Interviewer: The target is a Uma2 family endonuclease from a Chloroflexota bacterium: MNFYRIMGLMGKGSLMLHERLYTPTEFLEFVQQPENAGRWFELVQGEIVEVPPPTILHTLIGTAFARFLGNFVTTHHLGYVTADGGAYMLGPGMIYVPDAAYISYERAPHVPEKYFLAAPDLAVEIVSPNDKPHEVQKKVANYLEAGTRLVWVVYPEEKAVYVWRKADEGQMLVKKVDLNGILEGDDVLPGFQLAVRDVFPE

The starting nanobody, numbered sequentially along its chain, is: QVQLVETGGGLVQAGGSLRLSCATSGFFDNVILAGWYRQAPGKERELVASISRSGSPKYADSVKGRFTISRDNAKNTISLEMNSLKPDDTAVYYCNILILGWGIRSNWGQGTQVTVSS

Predicted starting complex, target first:
């Protein structure tokens, strides 16, 4: 097991990449425009990004994560777990919908009407065939900058999970956990363990 | 895909009432906001009323006190009671929902005509 440092992924973003910034309110108005209806979106640092539909395999894996996390979190009365469809405002101009997530009662004492107003403590993102690697890394960086403590990036074809954490000096740490490995909740969910093989359908 | 079907439009005299209903073909994810919009000829589509997942309504100033929005999650319908109708209420009325899934999405119905004669 080794965490690898990835320089620059937690670095300062360029304002040139976000010349027009949308607030959450403006984002929802955009989504409601007739020409945008029927398409799925997220808000990423003020930029509106279209999100492709998940595959069946992607959905099955997401459900497994939500089930295992949900059982543990509920049993220990720690907070909420969302599956697909839980939206989180990570900051001004950022609304993400992770495939599964855990948010503590400290961050969210009550179920919100629209979306959680804080970053999840743990986010699960399942890579689909349409995802570009640099967009995945940017999403991870945004979670960690917003205060998410663990991000699990799942690669279904590889049957592996990449565990991301914030490091000192704006860097990120990443560790690969393969099919024979165990995901651990660390300080975020002390005592939580999940065999990677258990989230993949046979 | 989600489909929205509006019913209840028609011709009514000023001062009259209509009830619009919007039926959804399946809730496959969380509907966090639903609403009625209207569009008169030559004008932009405008919000008339919206209702949150918990049932909290909001109204345009022009219809407050006359219109009531409601939501029936068991029947997958959103309704608009329109009382004390005025000729200025004449428009095509559209149902819209906001849905959480792998992102955030909206869907529109095809619209239903409301005509208020003086």
């Amino acid at each position: 097991m080794n965490f690898y440092r990835i320089m620059g992924l937690m670095g300062k973003g360029s304002l040139m990449l976000h010349e027009r910034l949308y607030t959450p309110t403006e984002f929802l108005e955009f989504v409601q425009q007739p020409e945008n209806a029927g398409r799925w979106f997220e808000l990423v640092q003020g930029e509106i990004v279209e999100v492709p539909p998940p595959t069946i395999l992607h959905t099955l894996i997401g459900t497994a994560f939500a089930r295992f996390l949900g059982n543990f979190v509920t049993t220990h009365h720690l907070g909420y777990v969302t599956a697909d469809g839980g939206a989180y405002m990570l900051g001004p101009g950022m609304i993400y919908v992770p495939d599964a997530a855990y948010i503590s009662y400290e961050r969210a004492p009550h179920v919100p009407e629209k979306y959680f107003l804080a970053a999840p403590d743990l986010a699960v993102e399942i890579v689909s065939p349409n995802d570009k690697p640099h967009e995945v890394q940017k999403k991870v960086a945004n979670y960690l900058e917003a205060g998410t403590r663990l991000v699990w990036v799942v690669y279904p074809e590889e049957k592996a999970v990449y565990v991301w954490r914030k490091a000192d000096e704006g860097q990120m740490l990443v560790k690969k956990v393969d099919l024979n490995g165990i995901l651990e909740g660390d300080d975020v969910l002390p005592g939580f363990q999940l065999a990677v093989r258990d989230v993949f359908p046979e | 895909q989600v489909q929205l079907v509006e019913t209840g439009g028609g011709l009514v005299q000023a001062g009259g009432s209509l009830r619009l209903s919007c039926a959804t073909s399946g809730f496959f994810d969380n509907v966090i906001l639903a609403g009625w919009y209207r569009q008169a000829p030559g004008k932009e589509r405008e919000l008339v009323a919206s209702i949150s997942r918990s049932g909290s309504p909001k109204y345009a100033d022009s219809v407050k006190g006359r219109f009531t929005i409601s939501r029936d999650n068991a029947k997958n319908t959103i309704s608009l009671e329109m009382n004390s109708l005025k000729p200025d209420d004449t428009a095509v009325y559209y149902c819209n929902i906001l849905i959480l899934g792998w992102g955030i999405r909206s869907n529109w119905g095809q619209g239903t005509q409301v005509t208020v004669s003086s």

Designer: Every structure and binding outcome here is a computed prediction, with nothing measured.

Interviewer: The first trial changes the binder's Asp29 to Phe, Ile104 to Val and Ser106 to Leu. What happens?

Designer: Asp29 has no steady contact. In CDR3, Ile104 rests against target Phe27 and Leu28, and Ser106 hydrogen-bonds to the backbone of target Val31. Predicted binding is greatly reduced, with no reliable placement. Leucine cannot make serine's side-chain bond, one possible cause.

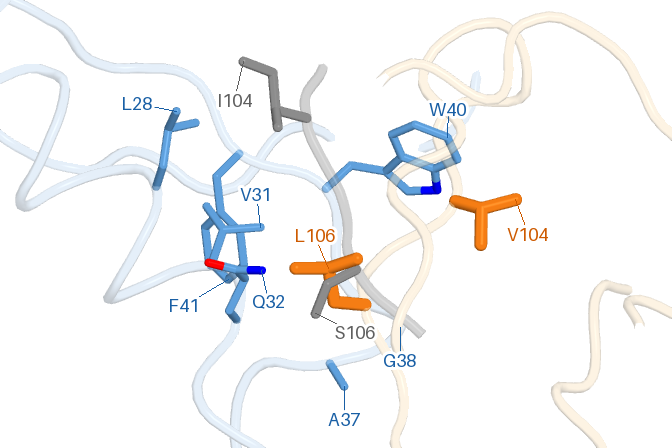
Ile104 to Val and Ser106 to Leu, overlaid near target Leu28 and Val31, with old side chains gray, new ones orange and the target blue. The close-ups each come from a single predicted structure, whose polar contacts are dashed; the text goes by what most predictions agree on, which may be fewer bonds.

Interviewer: What about Phe28 to Leu with Arg105 to Asn?

Designer: Binder Phe28 has no steady partner, while Arg105 lies along target Gly38, Arg39 and Trp40. Predicted binding is essentially unchanged, so the start remains the running best. Asn105 keeps those contacts and adds backbone bonds to the first two, suggesting arginine's charge is dispensable.

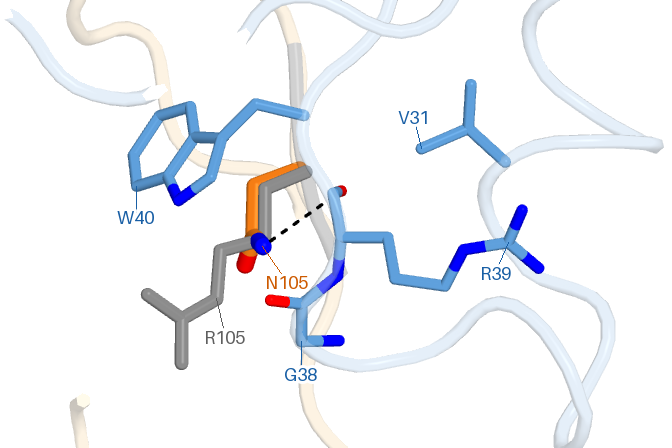
Arg105 to Asn beside target Gly38, Arg39 and Trp40.

Interviewer: And Ser52 to Asn with Ser106 to Phe?

Designer: Ser52, in CDR2, hydrogen-bonds to target Glu113, and Ser106 nestles against target Val31 and Gln32. The modelled interface deteriorates sharply, leaving no dependable pose. Either lost hydroxyl could matter.

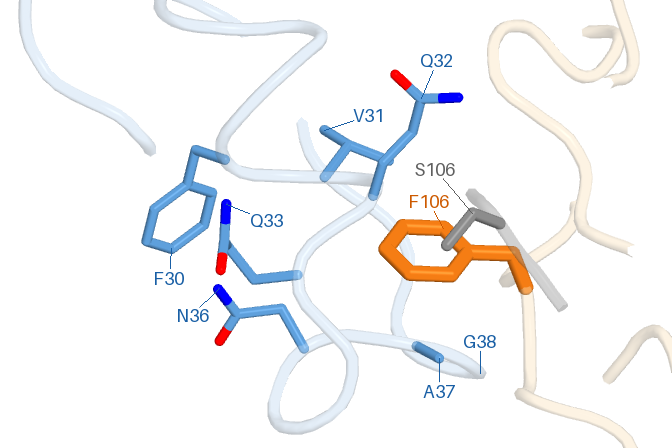
Ser106 to Phe, overlaid near target Val31 and Gln32.

Interviewer: How do Asn30 to Ser, Ser54 to Gly and Ile104 to Arg fare?

Designer: Asn30 grazes target Gly85, Ser54 bonds to target Glu113, and Ile104 meets target Phe27 and Leu28. Predicted binding is much reduced, and the placement is uncertain. A charge facing hydrophobic residues is a plausible cost, as is losing Ser54's hydroxyl.

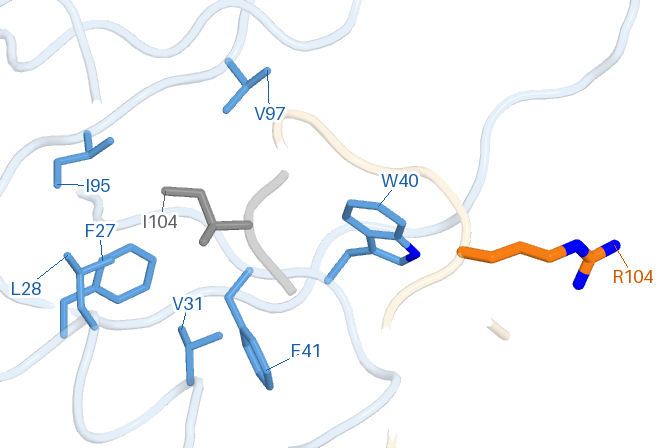
Ile104 to Arg, overlaid near target Phe27 and Leu28.

Interviewer: Next come Leu100 to Val, Gly103 to Asp and Ser106 to Ala.

Designer: Leu100 covers target Gly85 and Ala87, Gly103 skims target Trp40, Phe41 and Val97, and Ser106 bonds to target Val31. The modelled interface deteriorates badly, without a settled pose. Aspartate may suit those nonpolar neighbours poorly, and alanine lacks serine's hydroxyl.

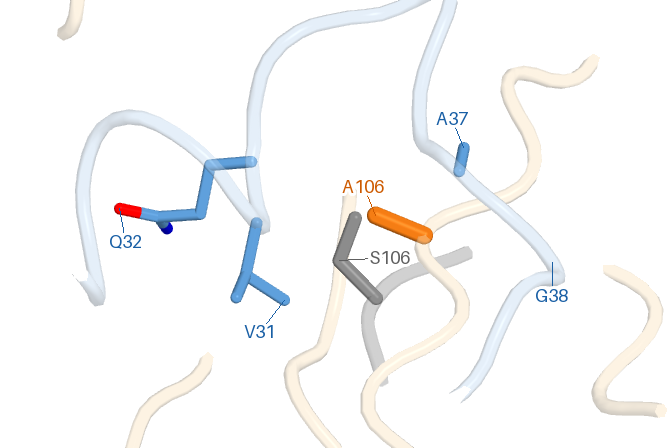
Ser106 to Ala, overlaid near target Val31 and Gln32.

Interviewer: What follows from Arg53 to Asn and Gly101 to Ser?

Designer: Arg53 brushes target Glu113, and Gly101 forms a backbone hydrogen bond with target Gly85. Predicted binding is heavily reduced, with no trustworthy arrangement. That close approach may need glycine, though arginine's lost charge could also count.

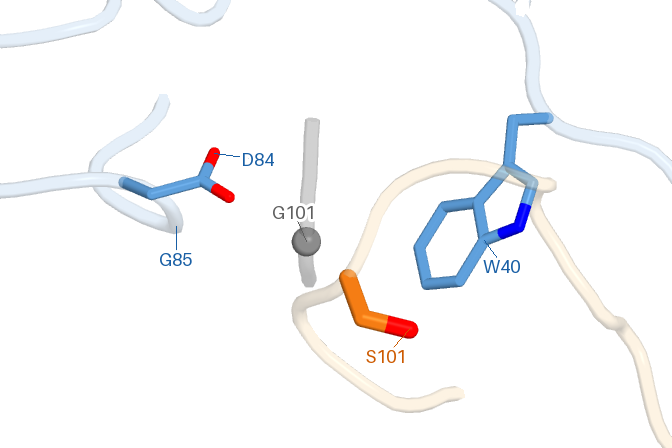
Gly101 to Ser, overlaid near target Asp84 and Gly85.

Interviewer: And Asn96 to Asp alone?

Designer: Asn96 hydrogen-bonds to target Gln32. Despite the similar shape, predicted binding is greatly reduced and no clear pose emerges. Aspartate adds a charge and cannot donate a side-chain hydrogen bond, so this spot probably prefers a neutral amide.

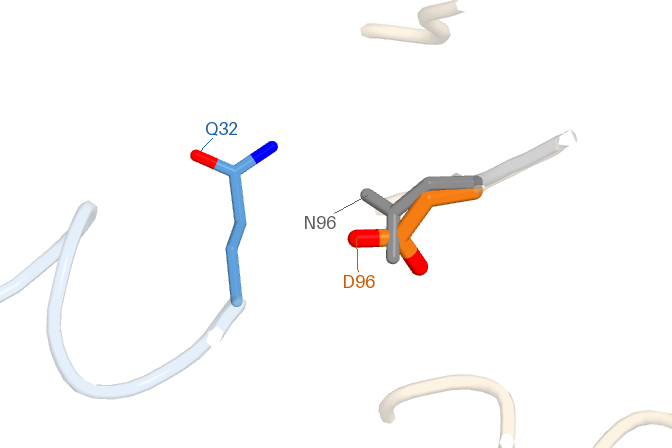
Asn96 to Asp, overlaid beside target Gln32.

Interviewer: What does Gly103 to Ile do?

Designer: Gly103 only lightly contacts target Trp40, Phe41 and Val97. The modelled interface deteriorates severely and loses its defined placement. A branched side chain likely crowds the target or restricts the loop's bend.

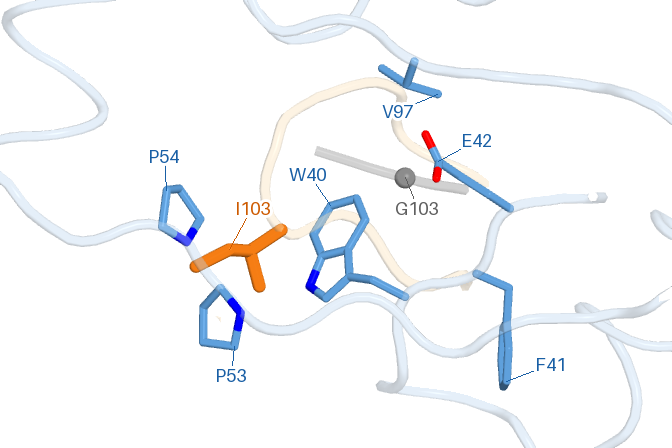
Gly103 to Ile, overlaid near target Trp40, Phe41 and Val97.

Interviewer: How about Leu98 to Gly with Ile99 to Lys?

Designer: Leu98 leans on target Val31 and Gln32, and Ile99 grazes target Trp40. Predicted binding is far reduced, with the pose unresolved. Both substitutions give up hydrophobic side chains, which may undermine CDR3's fit.

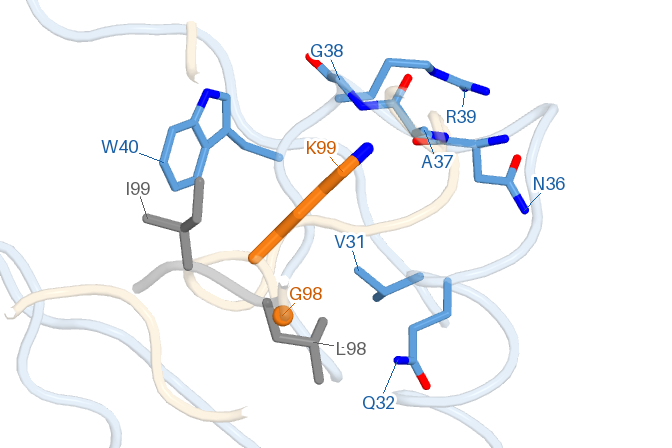
Leu98 to Gly and Ile99 to Lys, overlaid near target Val31, Gln32 and Trp40.

Interviewer: And Trp102 to Pro?

Designer: Trp102 spreads across target Trp40 and Val51 through Pro54, bonding to the backbone of Val51 and Pro52. Predicted binding is improved, making this the running best. Pro102 retains only target Trp40 and Pro54, so the contacts don't explain the gain; a stiffer loop might.

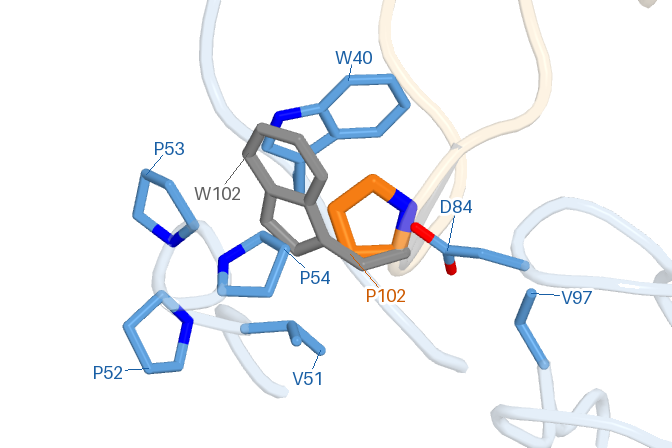
Trp102 to Pro beside target Trp40 and Pro54.

Interviewer: From there, what about Ser52 to Leu, Pro102 to Leu and Ser106 to Glu?

Designer: The serines bond to target Glu113 and Val31, and Pro102 sits against target Trp40 and Pro54. The modelled interface deteriorates greatly, with no credible placement. Both hydroxyls and the proline ring go together, so the cause is ambiguous.

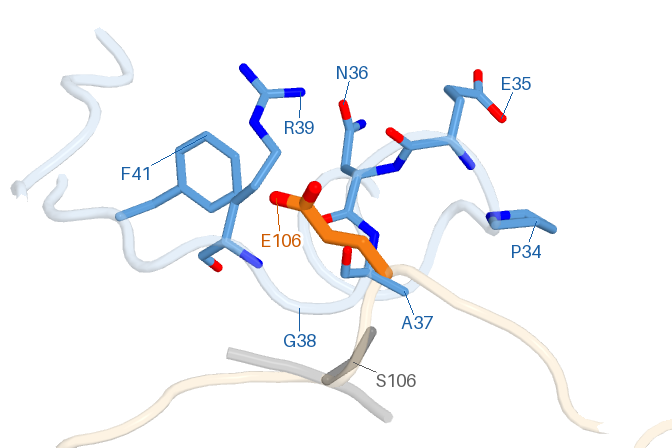
Ser106 to Glu, overlaid near target Ala37 and Gly38.

Interviewer: What comes of Ile104 to Phe with Arg105 to Ser?

Designer: Ile104 contacts target Phe27 and Leu28, and Arg105 runs along target Gly38 to Trp40. Predicted binding is greatly improved, and both substitutions join Pro102 in the running best. Phe104 keeps the backbone bond to target Phe41 and additionally reaches target Val31, Ala87, Ile95, Val97 and Tyr115. Ser105 bonds to the backbone of target Arg39, while binder Tyr37 loses its bond to target Gln32. Filling a hydrophobic pocket is the likely benefit, although neither substitution is tested alone.

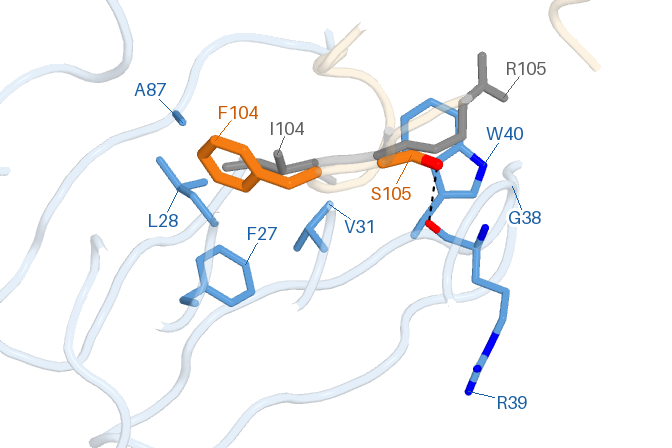
Ile104 to Phe and Arg105 to Ser among target Phe27, Leu28, Arg39 and Trp40.

Interviewer: Then Ile99 to Met, Gly101 to Ser and Phe104 to Tyr?

Designer: Ile99 rests on target Trp40, Gly101 pairs with target Gly85, and Phe104 occupies that pocket. Predicted binding is sharply reduced, with no convincing pose. Tyrosine's hydroxyl may be hard to bury, but Ser101 also featured in an earlier loss.

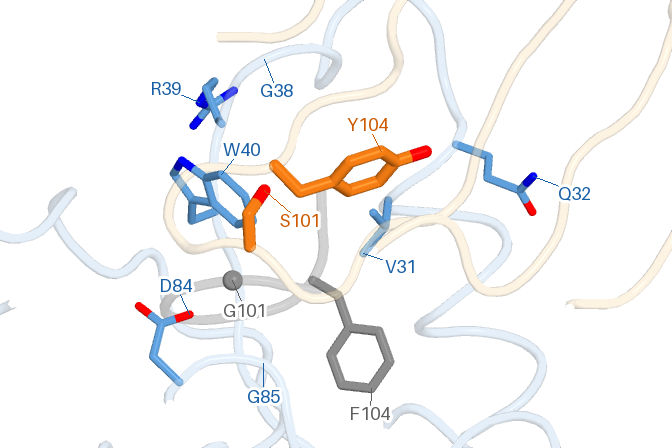
Phe104 to Tyr and Gly101 to Ser, overlaid near target Val31, Trp40 and Gly85.

Interviewer: And Ile32 to Tyr with Ser52 to His?

Designer: Ile32, in CDR1, lies against target Lys114, and Ser52 bonds to neighbouring Glu113. The modelled interface deteriorates markedly, and its arrangement becomes uncertain. Two rings may be too bulky for this target loop.

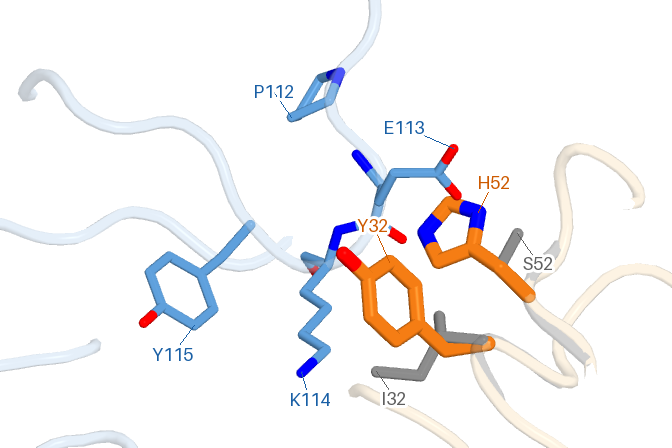
Ile32 to Tyr and Ser52 to His, overlaid near target Glu113 and Lys114.

Interviewer: What about Ser52 to Ile, Ile99 to Leu and Gly103 to Ala?

Designer: Ser52 bonds to target Glu113, Ile99 contacts target Trp40, and Gly103 skims target Trp40 to Glu42 and Val97. Predicted binding is much reduced, without a reliable pose. Isoleucine cannot supply serine's bond, and even a methyl might crowd position 103.

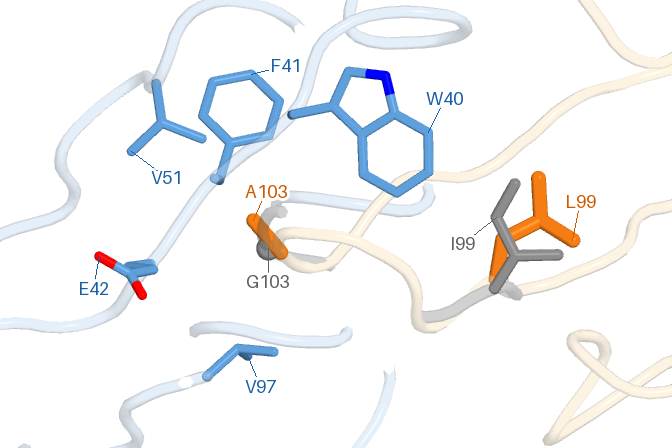
Gly103 to Ala and Ile99 to Leu near target Trp40 and Phe41.

Interviewer: How do Asp29 to Ser, Leu100 to Val and Pro102 to Trp fare?

Designer: Asp29 has no lasting contact, Leu100 covers target Gly85 and Ala87, and Pro102 meets target Trp40 and Pro54. The modelled interface improves, and all three are kept. Ser29 still has no steady partner, Val100 contacts target Gly85 and Val97, and Trp102 regains target Val51 through Pro53, bonding to Pro52's backbone. Since proline outperformed tryptophan earlier, the preference may depend on neighbouring residues, or the other substitutions may supply the gain.

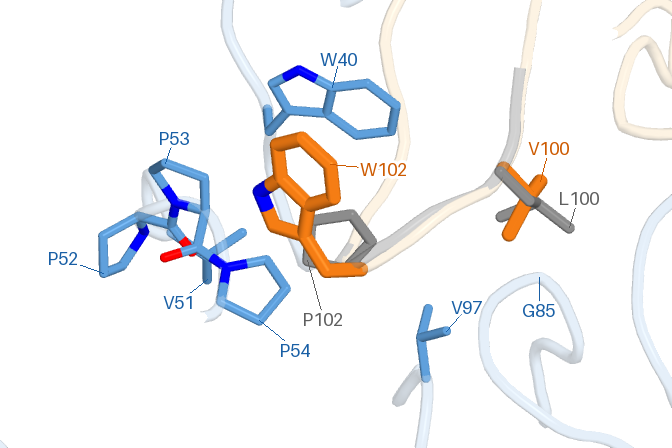
Pro102 to Trp and Leu100 to Val near target Trp40, Pro52, Gly85 and Val97.

Interviewer: Which design is best overall?

Designer: That one, with predicted binding greatly improved over the start. It carries Asp29 to Ser, Leu100 to Val, Ile104 to Phe and Arg105 to Ser: QVQLVETGGGLVQAGGSLRLSCATSGFFSNVILAGWYRQAPGKERELVASISRSGSPKYADSVKGRFTISRDNAKNTISLEMNSLKPDDTAVYYCNILIVGWGFSSNWGQGTQVTVSS

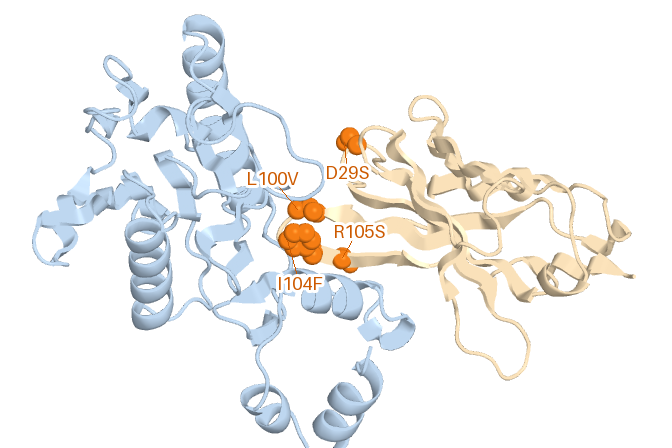
The final complex, target pale blue and binder pale orange, with side chains differing from the start as orange spheres.

Interviewer: What does this target want from a binder?

Designer: The predictions favor an interface carried mainly by CDR3: phenylalanine at 104 in the pocket around target Phe27 and Val97, hydrophobic residues at 98 to 100, and tryptophan or proline at 102 beside target Trp40. Serine suits 105 alongside Phe104. They favor keeping Gly101, Gly103 and Ser106, plus Asn96 facing target Gln32, which also bonds to framework Tyr37 and Trp108 in the final model. Serines at 52 and 54 pair with target Glu113.

The clearest things to avoid are aspartate at 96 and isoleucine at 103. Replacing Ser52, Gly101 or Ser106, or putting polar groups at 104, also looks unfavorable, though that evidence comes only from combined substitutions.